Engineer: The target is the anti-anti-sigma factor of Pontibacter akesuensis, or possibly one domain of it.

Target sequence: MGVAVQHMGDYSLVVADGHVDAADCQALGKAINQAGLSLHGNVWVDCERVASISTEALRAVLSLSSTADKTGVALVFYQLSPALKEVMRDSRLDSVLHIVPSIAEAGKMCRKGRGL

Starting minibinder: MLSKEEKEKVRDLAIEFVEVQLERREKGGIELGFRLPQLLDQMIPIAGAEIAEELLLRVSASGKPISPEEADRILEQVLEEARRQ

This is the structural model for those sequences.
Amino acid sequence: MGVAVQHMGDYSLVVADGHVDAADCQALGKAINQAGLSLHGNVWVDCERVASISTEALRAVLSLSSTADKTGVALVFYQLSPALKEVMRDSRLDSVLHIVPSIAEAGKMCRKGRGL
Amino acid sequence: MLSKEEKEKVRDLAIEFVEVQLERREKGGIELGFRLPQLLDQMIPIAGAEIAEELLLRVSASGKPISPEEADRILEQVLEEARRQ
């Protein structure tokens, strides 16, 4: 399936579905760049329906997380399946990415967490 | 303090959140994923972010549909707990 983005005022909402590859991460990258231009933007990534992720996409996500940190964009991933959590743990991205269990926790983390 | 009308609206949004979440798990679809944060964003102006977020955590916990009566009970618990803090 892929990745779709919707802009919601102070944040961009990214919904991922199915197999995520490097091309899908381009949309995430654009959302992060746009949030950075808006100053203190947030990007929320809904992972509930992500079935698999390529190695190239994992590499892209790591790079984008670094970009978000450097530009003050709060990038948060939520609702990862157990299988996807295992992938993140095996690639050691779980220690680098901002991963929370639910949309409610994503809201708590990001709502006042404008990067500075 | 929320009015009776405001409590009913927040409760109904929380019920819809659970229904959308369950439908999304059954049928999939990117559009339903966009609906979930939109529902939270509608609740926040009414009840505040902390109340809305805690309510959604609790009503979602069973992974099953929630009745209006149970959602009302949970909302009253969340409001009472917030008042004591």
């Amino acid at each position: 399936m892929g990745v779709a983005v919707q802009h919601m005022g102070d944040y961009s909402l990214v919904v991922a579905d199915g197999h995520v590859d490097a091309a899908d991460c381009q949309a995430l990258g654009k959302a992060i760049n746009q949030a950075g231009l808006s100053l203190h933007g947030n990007v929320w990534v809904d992972c509930e329906r992500v079935a698999s992720i390529s190695t190239e996409a994992l590499r892209a996500v790591l790079s984008l997380s670094s970009t978000a940190d450097k530009t003050g964009v709060a990038l948060v991933f939520y609702q990862l399946s157990p299988a996807l959590k295992e992938v993140m743990r095996d690639s050691r991205l779980d220690s680098v990415l901002h991963i929370v269990p639910s949309i409610a926790e994503a809201g708590k983390m990001c709502r006042k967490g404008r990067g500075l | 303090m929320l009015s009776k009308e405001e409590k009913e609206k927040v409760r109904d949004l929380a019920i819809e959140f659970v229904e959308v979440q369950l439908e999304r798990r059954e049928k999939g679809g990117i559009e339903l994923g966009f609906r979930l944060p939109q529902l939270l964003d509608q609740m926040i102006p009414i009840a505040g972010a902390e109340i809305a977020e805690e309510l959604l955590l609790r009503v979602s916990a069973s992974g099953k549909p929630i009745s209006p009566e149970e959602a009302d009970r949970i909302l009253e618990q969340v409001l009472e707990e917030a008042r004591r803090q």

Analyst: Every structure and binding outcome discussed here is computed, not measured.

Engineer: Does the edit F34->G, in the binder's second helix, tend to improve or spoil binding?

Analyst: It is predicted to spoil it. F34 rests on the target's strand residues A4, V5, Q6, L13 and V15. Glycine leaves this largely nonpolar patch uncovered and can weaken a helix, which may be why no reliable complex emerges. F34 stays.

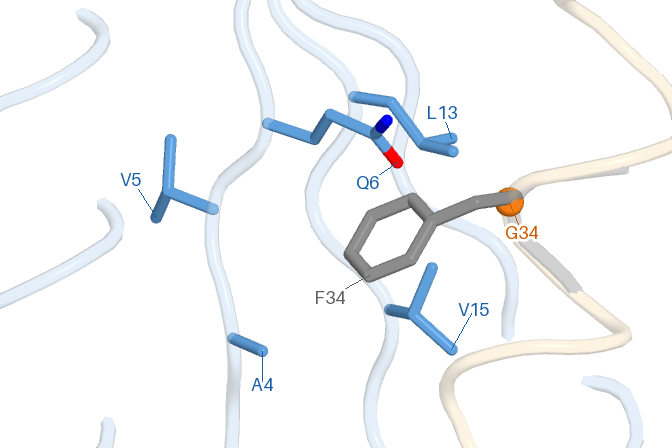
F34->G by target A4, Q6, L13 and V15, with the old side chain gray, the new orange and the target's residues blue. These views use one predicted model apiece and draw its polar contacts as dashes; the discussion ignores those that don't recur across predictions.

Engineer: Would you expect P37->A, in the same helix, to destabilise the complex?

Analyst: No, it is predicted to be far more stable. Proline sits against target L13 and I103, which alanine only grazes, along with M8 and Y11. However, binder L40 now reaches target I103, and binder L57 reaches target K108. Removing a proline may let the helix settle more favorably. This becomes the current lead.

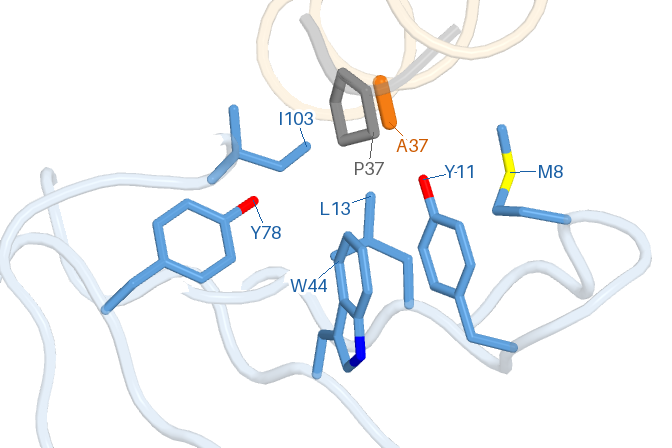
P37->A near target M8, Y11, L13 and I103.

Engineer: Does the I30->V variant, changed early in that helix, hold on more tightly?

Analyst: Seemingly not; its predicted grip loosens. Isoleucine touches target A4, V15 and D17, while the shorter valine keeps A4 and V15. The lost contact alone need not explain the decline. I30 stays.

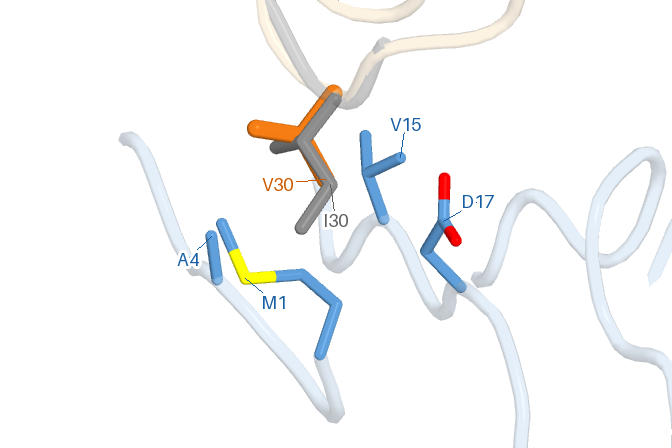
I30->V beside target A4, V15 and D17.

Engineer: Is binding lost with F17->Y and R24->N in the first helix, plus Q38->N in the second?

Analyst: Yes, predicted binding declines sharply. Tyrosine still meets target I103. But R24's salt bridges to target D46 and E48 give way to a hydrogen bond with E48, and N38 only skims target Q6 and M8, where glutamine lay against M8. Losing the positive charge is a plausible cause, though not isolated. All are dropped.

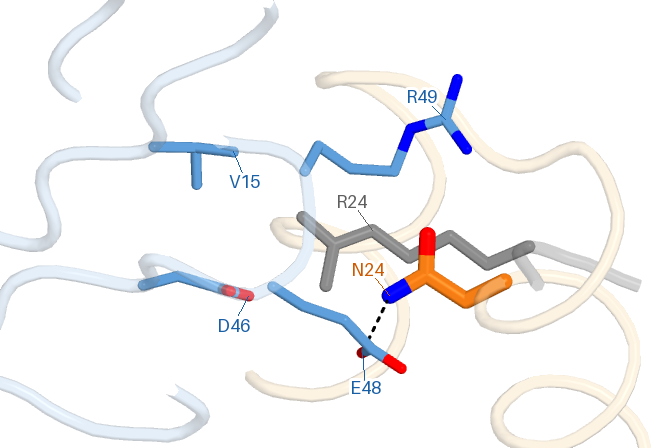
R24->N facing target D46, E48 and R49.

Engineer: Would I51->V, in the third helix, compromise the binder's hold?

Analyst: Unlikely; the predicted hold stays about the same. Neither side chain makes lasting contact with the target, so trimming a methyl group seems to matter little. The current lead stands.

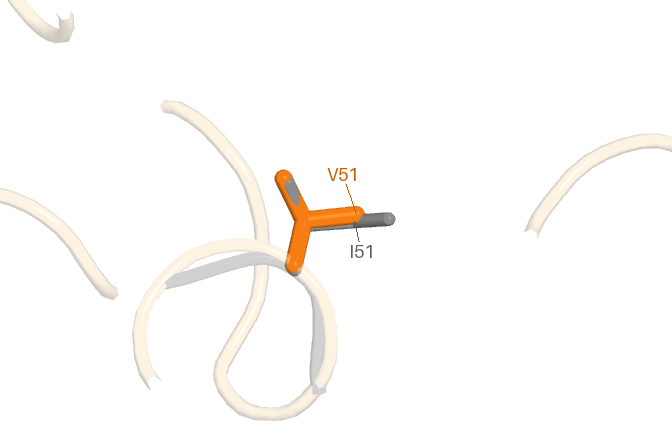
I51->V, with no target residue close enough to draw.

Engineer: Does L57->K, further along that helix, improve or spoil binding?

Analyst: It tends to spoil it in the predictions. Leucine lies against the target's helical A104, E105 and K108. Lysine pairs with E105 but brings its charge near K108. Binder D41 gains a hydrogen bond to target Y11, while binder I30 leaves target A4. Repulsion and lost packing may outweigh the new bonds, so L57 stays.

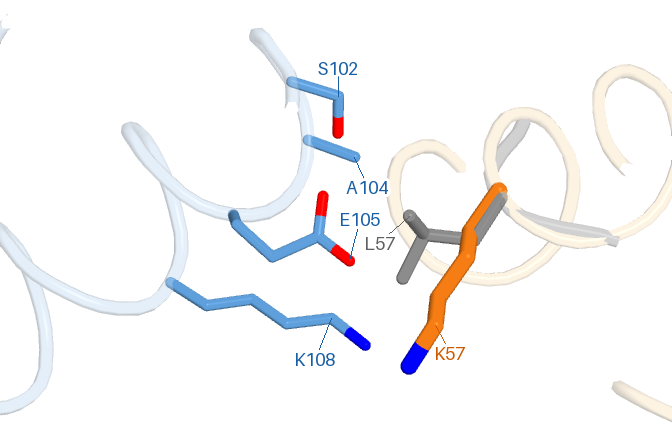
L57->K among target A104, E105 and K108.

Engineer: Would P68->A, in the fourth helix, destabilise the complex?

Analyst: No, predicted stability is about the same. Neither proline nor alanine engages the target there, and the edit is not kept.

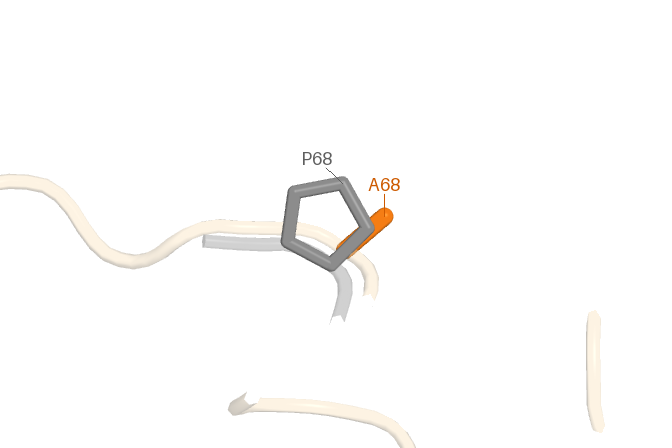
P68->A, with no target residue within drawing range.

Engineer: Does a variant with A37->V, A49->H and E50->Y hold on more tightly?

Analyst: Seemingly not; its predicted grip loosens greatly, with no dependable placement on the target. In the current lead, A37 is near target L13 and I103, while in the third helix A49 touches target R111 and E50 brushes K108 and R111. Every replacement is bulkier, so crowding is possible, but no single edit can be blamed. None is kept.

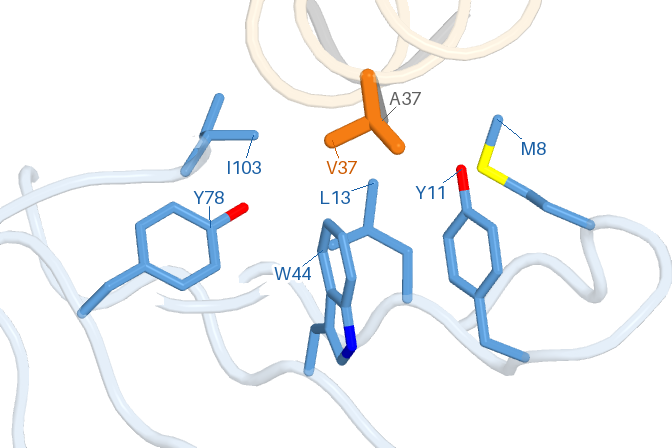
A37->V near target M8, Y11, L13 and I103.

Engineer: Is binding lost with R25->Q in the first helix, G29->D in the following loop, and A37->L?

Analyst: Yes, predicted binding falls steeply, and the complex is no longer reliably modelled. R25 has a salt bridge to target E48 and a backbone hydrogen bond with R49. Glutamine removes the charge, aspartate puts an acid near target D17, and leucine adds bulk near target L13. Any could contribute, and all are discarded.

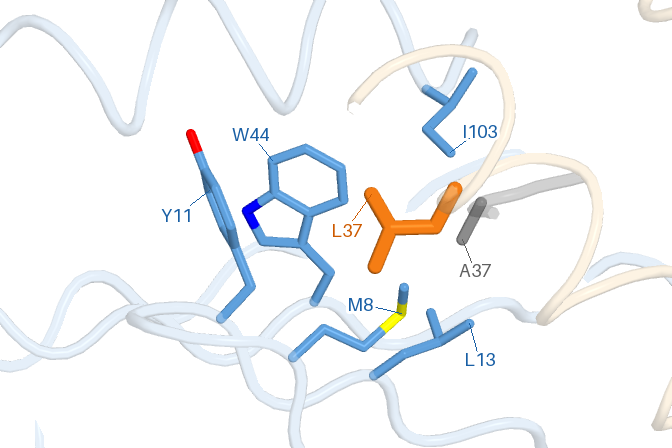
A37->L near target Y11, L13, W44 and I103.

Engineer: Would Q38->Y, A49->W and E53->Y together compromise the hold?

Analyst: Yes, the predicted hold weakens. Y38 has only a slight touch on target M8. W49 spreads from target R111 to K108 and K112. Y53 keeps the glutamate's packing on target A104, G107 and K108, but trades its salt bridge to R111 for packing and a hydrogen bond. Broader contact may not make up for lost charge pairing on this basic helix. The current lead stands.

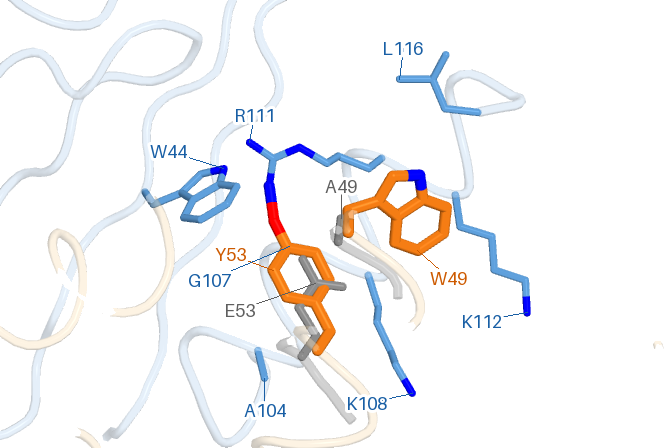
E53->Y and A49->W along target A104, K108, R111 and K112.

Engineer: Does A49->M alone improve or spoil binding?

Analyst: It is predicted to spoil it. Methionine adds target K108 to alanine's contact with R111, and binder D41 gains bonds to target Y11 and R111. But binder E53 loses target G107 and its salt bridge to R111, and binder E54 loses its bridge to K108. The larger side chain seems to disturb its neighbors' pairings, so A49 stays.

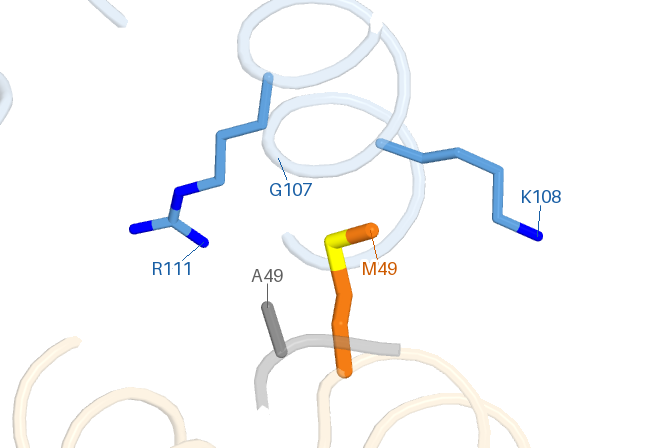
A49->M against target G107, K108 and R111.

Engineer: Would Q21->M in the first helix, with A49->V and E50->K, destabilise the complex?

Analyst: Yes, the predicted destabilisation is large. Position 21 stays clear of the target, and valine still meets target R111. K50 lacks the glutamate's faint contacts, and binder L57 slips off target E105. A positive charge near the target's basic helix may be unfavorable, but the contacts don't account for so large a drop. These edits are dropped.

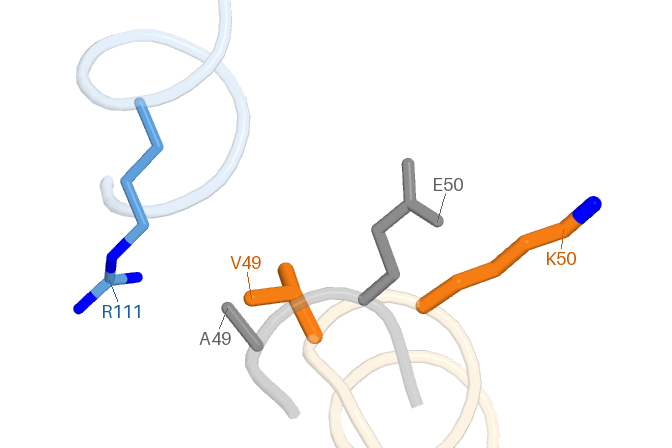
A49->V and E50->K near target R111.

Engineer: Does a variant with R24->Q, E50->L and E53->P grip more tightly?

Analyst: Seemingly not; its predicted grip is far looser, and its placement is uncertain. The edits remove the charges that pair R24 with target D46 and E48, and E53 with target R111, as well as the acid at 50. Proline may also distort the third helix. Their effects can't be separated, and none is kept.

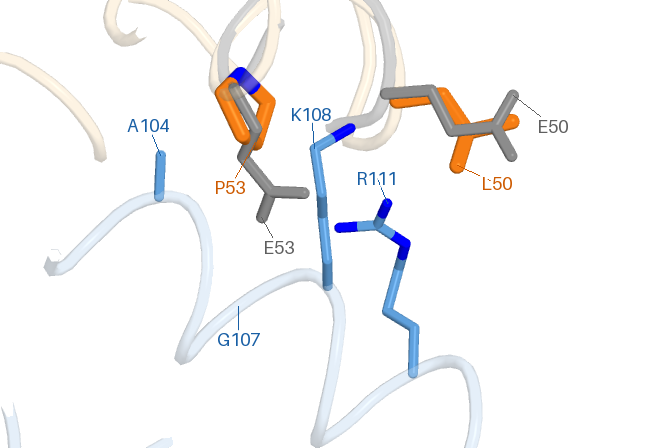
E53->P and E50->L, laid onto the earlier design's pose, near target A104, K108 and R111.

Engineer: Is binding lost with E6->D in the first helix, L40->F in the second, and P68->A?

Analyst: No, predicted binding improves. Leucine touches target I103, and phenylalanine extends that contact to W44, a suitable partner for an aromatic ring. Binder D41 also hydrogen-bonds to target Y11. Positions 6 and 68 have no lasting target contact, and P68->A alone changed little. L40->F is thus a plausible contributor, though not isolated. All three edits enter the current lead.

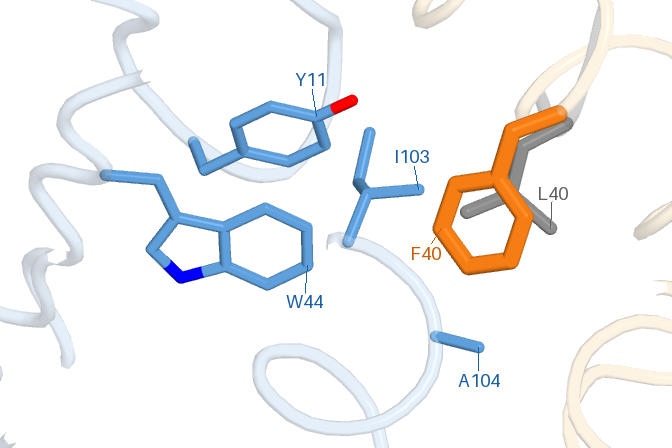
L40->F beside target Y11, W44 and I103.

Engineer: Would I30->T compromise the hold?

Analyst: Unlikely; the predicted hold is about the same. Threonine keeps target A4 and V15 and gives up D17, while binder R24 gains packing on target E48. Valine lost that same D17 contact and fared worse on the previous lead, so that contact doesn't explain the difference. I30 stays.

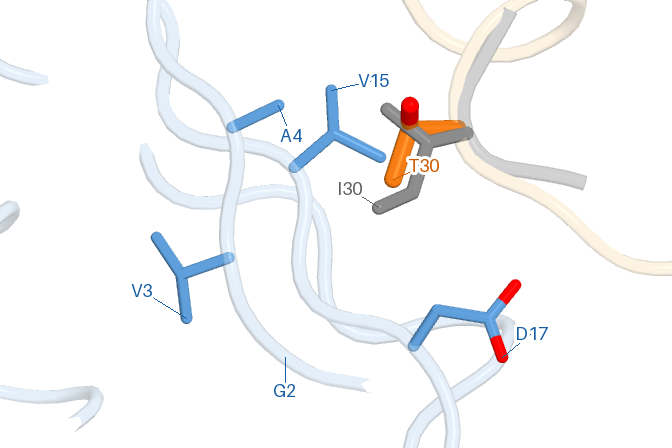
I30->T beside target A4, V15 and D17.

Engineer: Does E54->F, in the third helix, improve or spoil binding?

Analyst: It tends to spoil predicted binding. Glutamate forms a salt bridge with target K108, which phenylalanine merely brushes. The ring apparently offers little in place of the charge pair, so E54 stays.

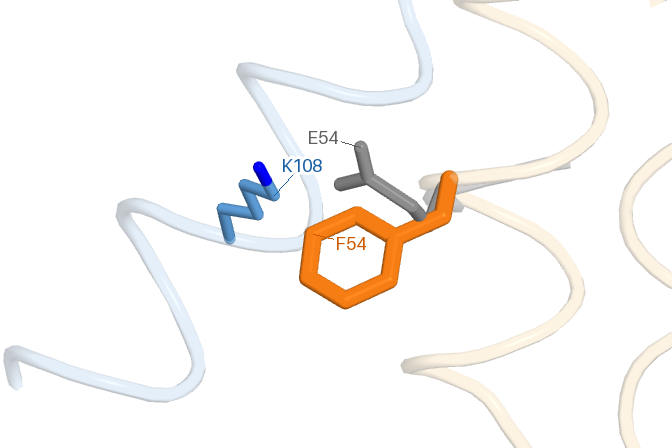
E54->F next to target K108.

Engineer: Would I30->L, F34->L and E53->A destabilise the complex?

Analyst: Yes, severely in the predictions, which give no trustworthy arrangement. The leucines reshape the side chains covering target A4, L13 and V15, while alanine cannot pair with target R111. Disturbing both the strands' cover and the helix contact may be too much. All are set aside.

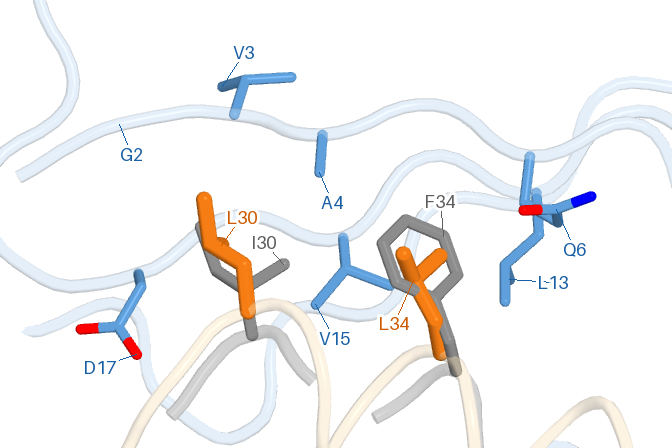
I30->L and F34->L over target A4, Q6, L13, V15 and D17.

Engineer: Does a variant with F34->E, Q38->V and E53->W hold on more tightly?

Analyst: Seemingly not; its predicted grip weakens drastically, again without a credible placement. Glutamate would put a charge on the target's nonpolar L13 and V15, and tryptophan removes the acid facing target R111. Q38 only skims target Q6 and M8 in the current lead, so the other edits are likelier causes. None is kept.

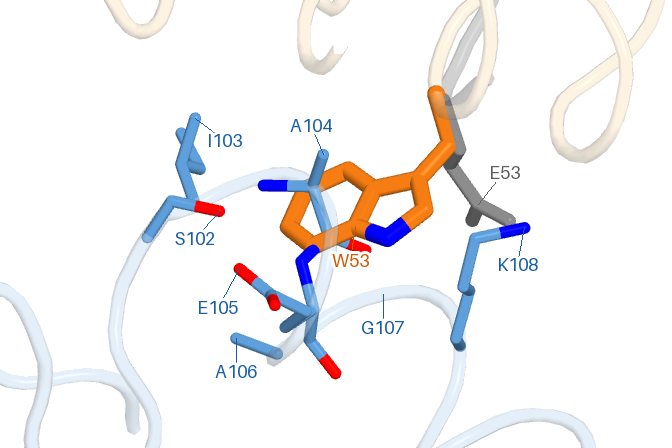
E53->W, laid onto the earlier design's pose, near target A104, G107 and K108.

Engineer: Is binding lost with F34->L and L36->I in the second helix, plus E54->Q?

Analyst: Yes, predicted binding declines greatly. L34 keeps target Q6 and V15 but loses A4, V5 and L13. I36 lacks leucine's faint touch on target E48, and Q54 only grazes target K108, with no salt bridge. Binder D41 picks up target M8. Reduced cover and lost charge plausibly both count, and the current lead stands.

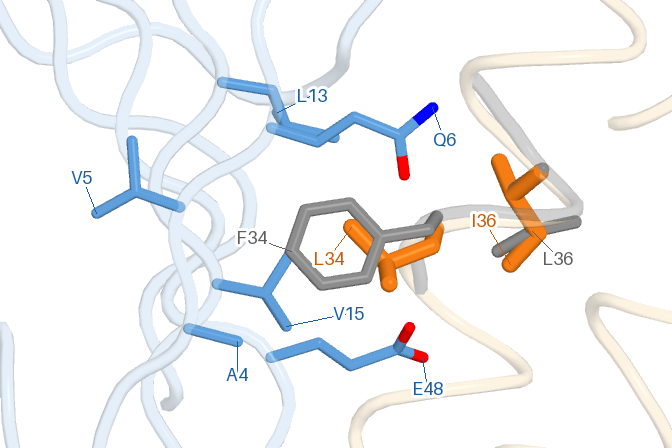
F34->L and L36->I near target A4, Q6, L13, V15 and E48.

Engineer: Which design is best overall?

Analyst: The one carrying E6->D, P37->A, L40->F and P68->A. It is predicted to bind far better than the start, with a confidently modelled interface.

Its sequence is: MLSKEDKEKVRDLAIEFVEVQLERREKGGIELGFRLAQLFDQMIPIAGAEIAEELLLRVSASGKPISAEEADRILEQVLEEARRQ

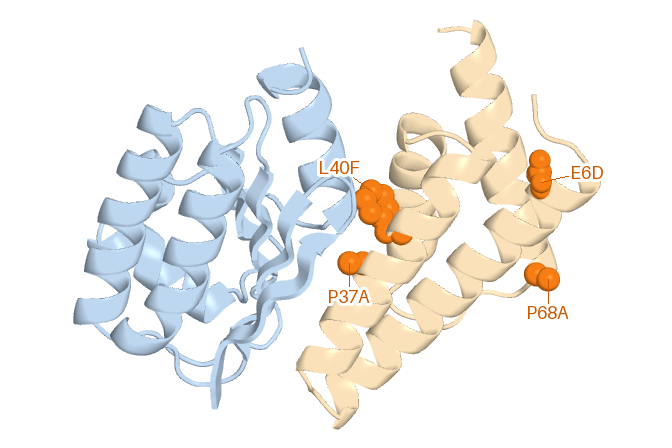
The final complex, with the target pale blue, the binder pale orange and the side chains that differ from the start as orange spheres.

Engineer: What does this target want from a binder?

Analyst: The predictions favor nonpolar cover over the target's strands, from binder F34 on A4, V5, Q6, L13 and V15, with I30 alongside, where threonine is also tolerated. They favor alanine over proline at binder 37. The best design also sets binder F40 against target W44 and I103, F17 against I103, and D41 against Y11.

Around that patch, they favor complementary charges: binder R24 and R25 toward the target's acidic D46 and E48, and binder E53 and E54 toward its basic R111 and K108. Along that target helix, a small alanine suits binder 49 and a nonpolar leucine suits 57.

They argue against shrinking F34, enlarging A49, putting lysine near target K108, or giving up the salt bridges. Larger residues at 37 also look risky, although they appear only alongside other edits.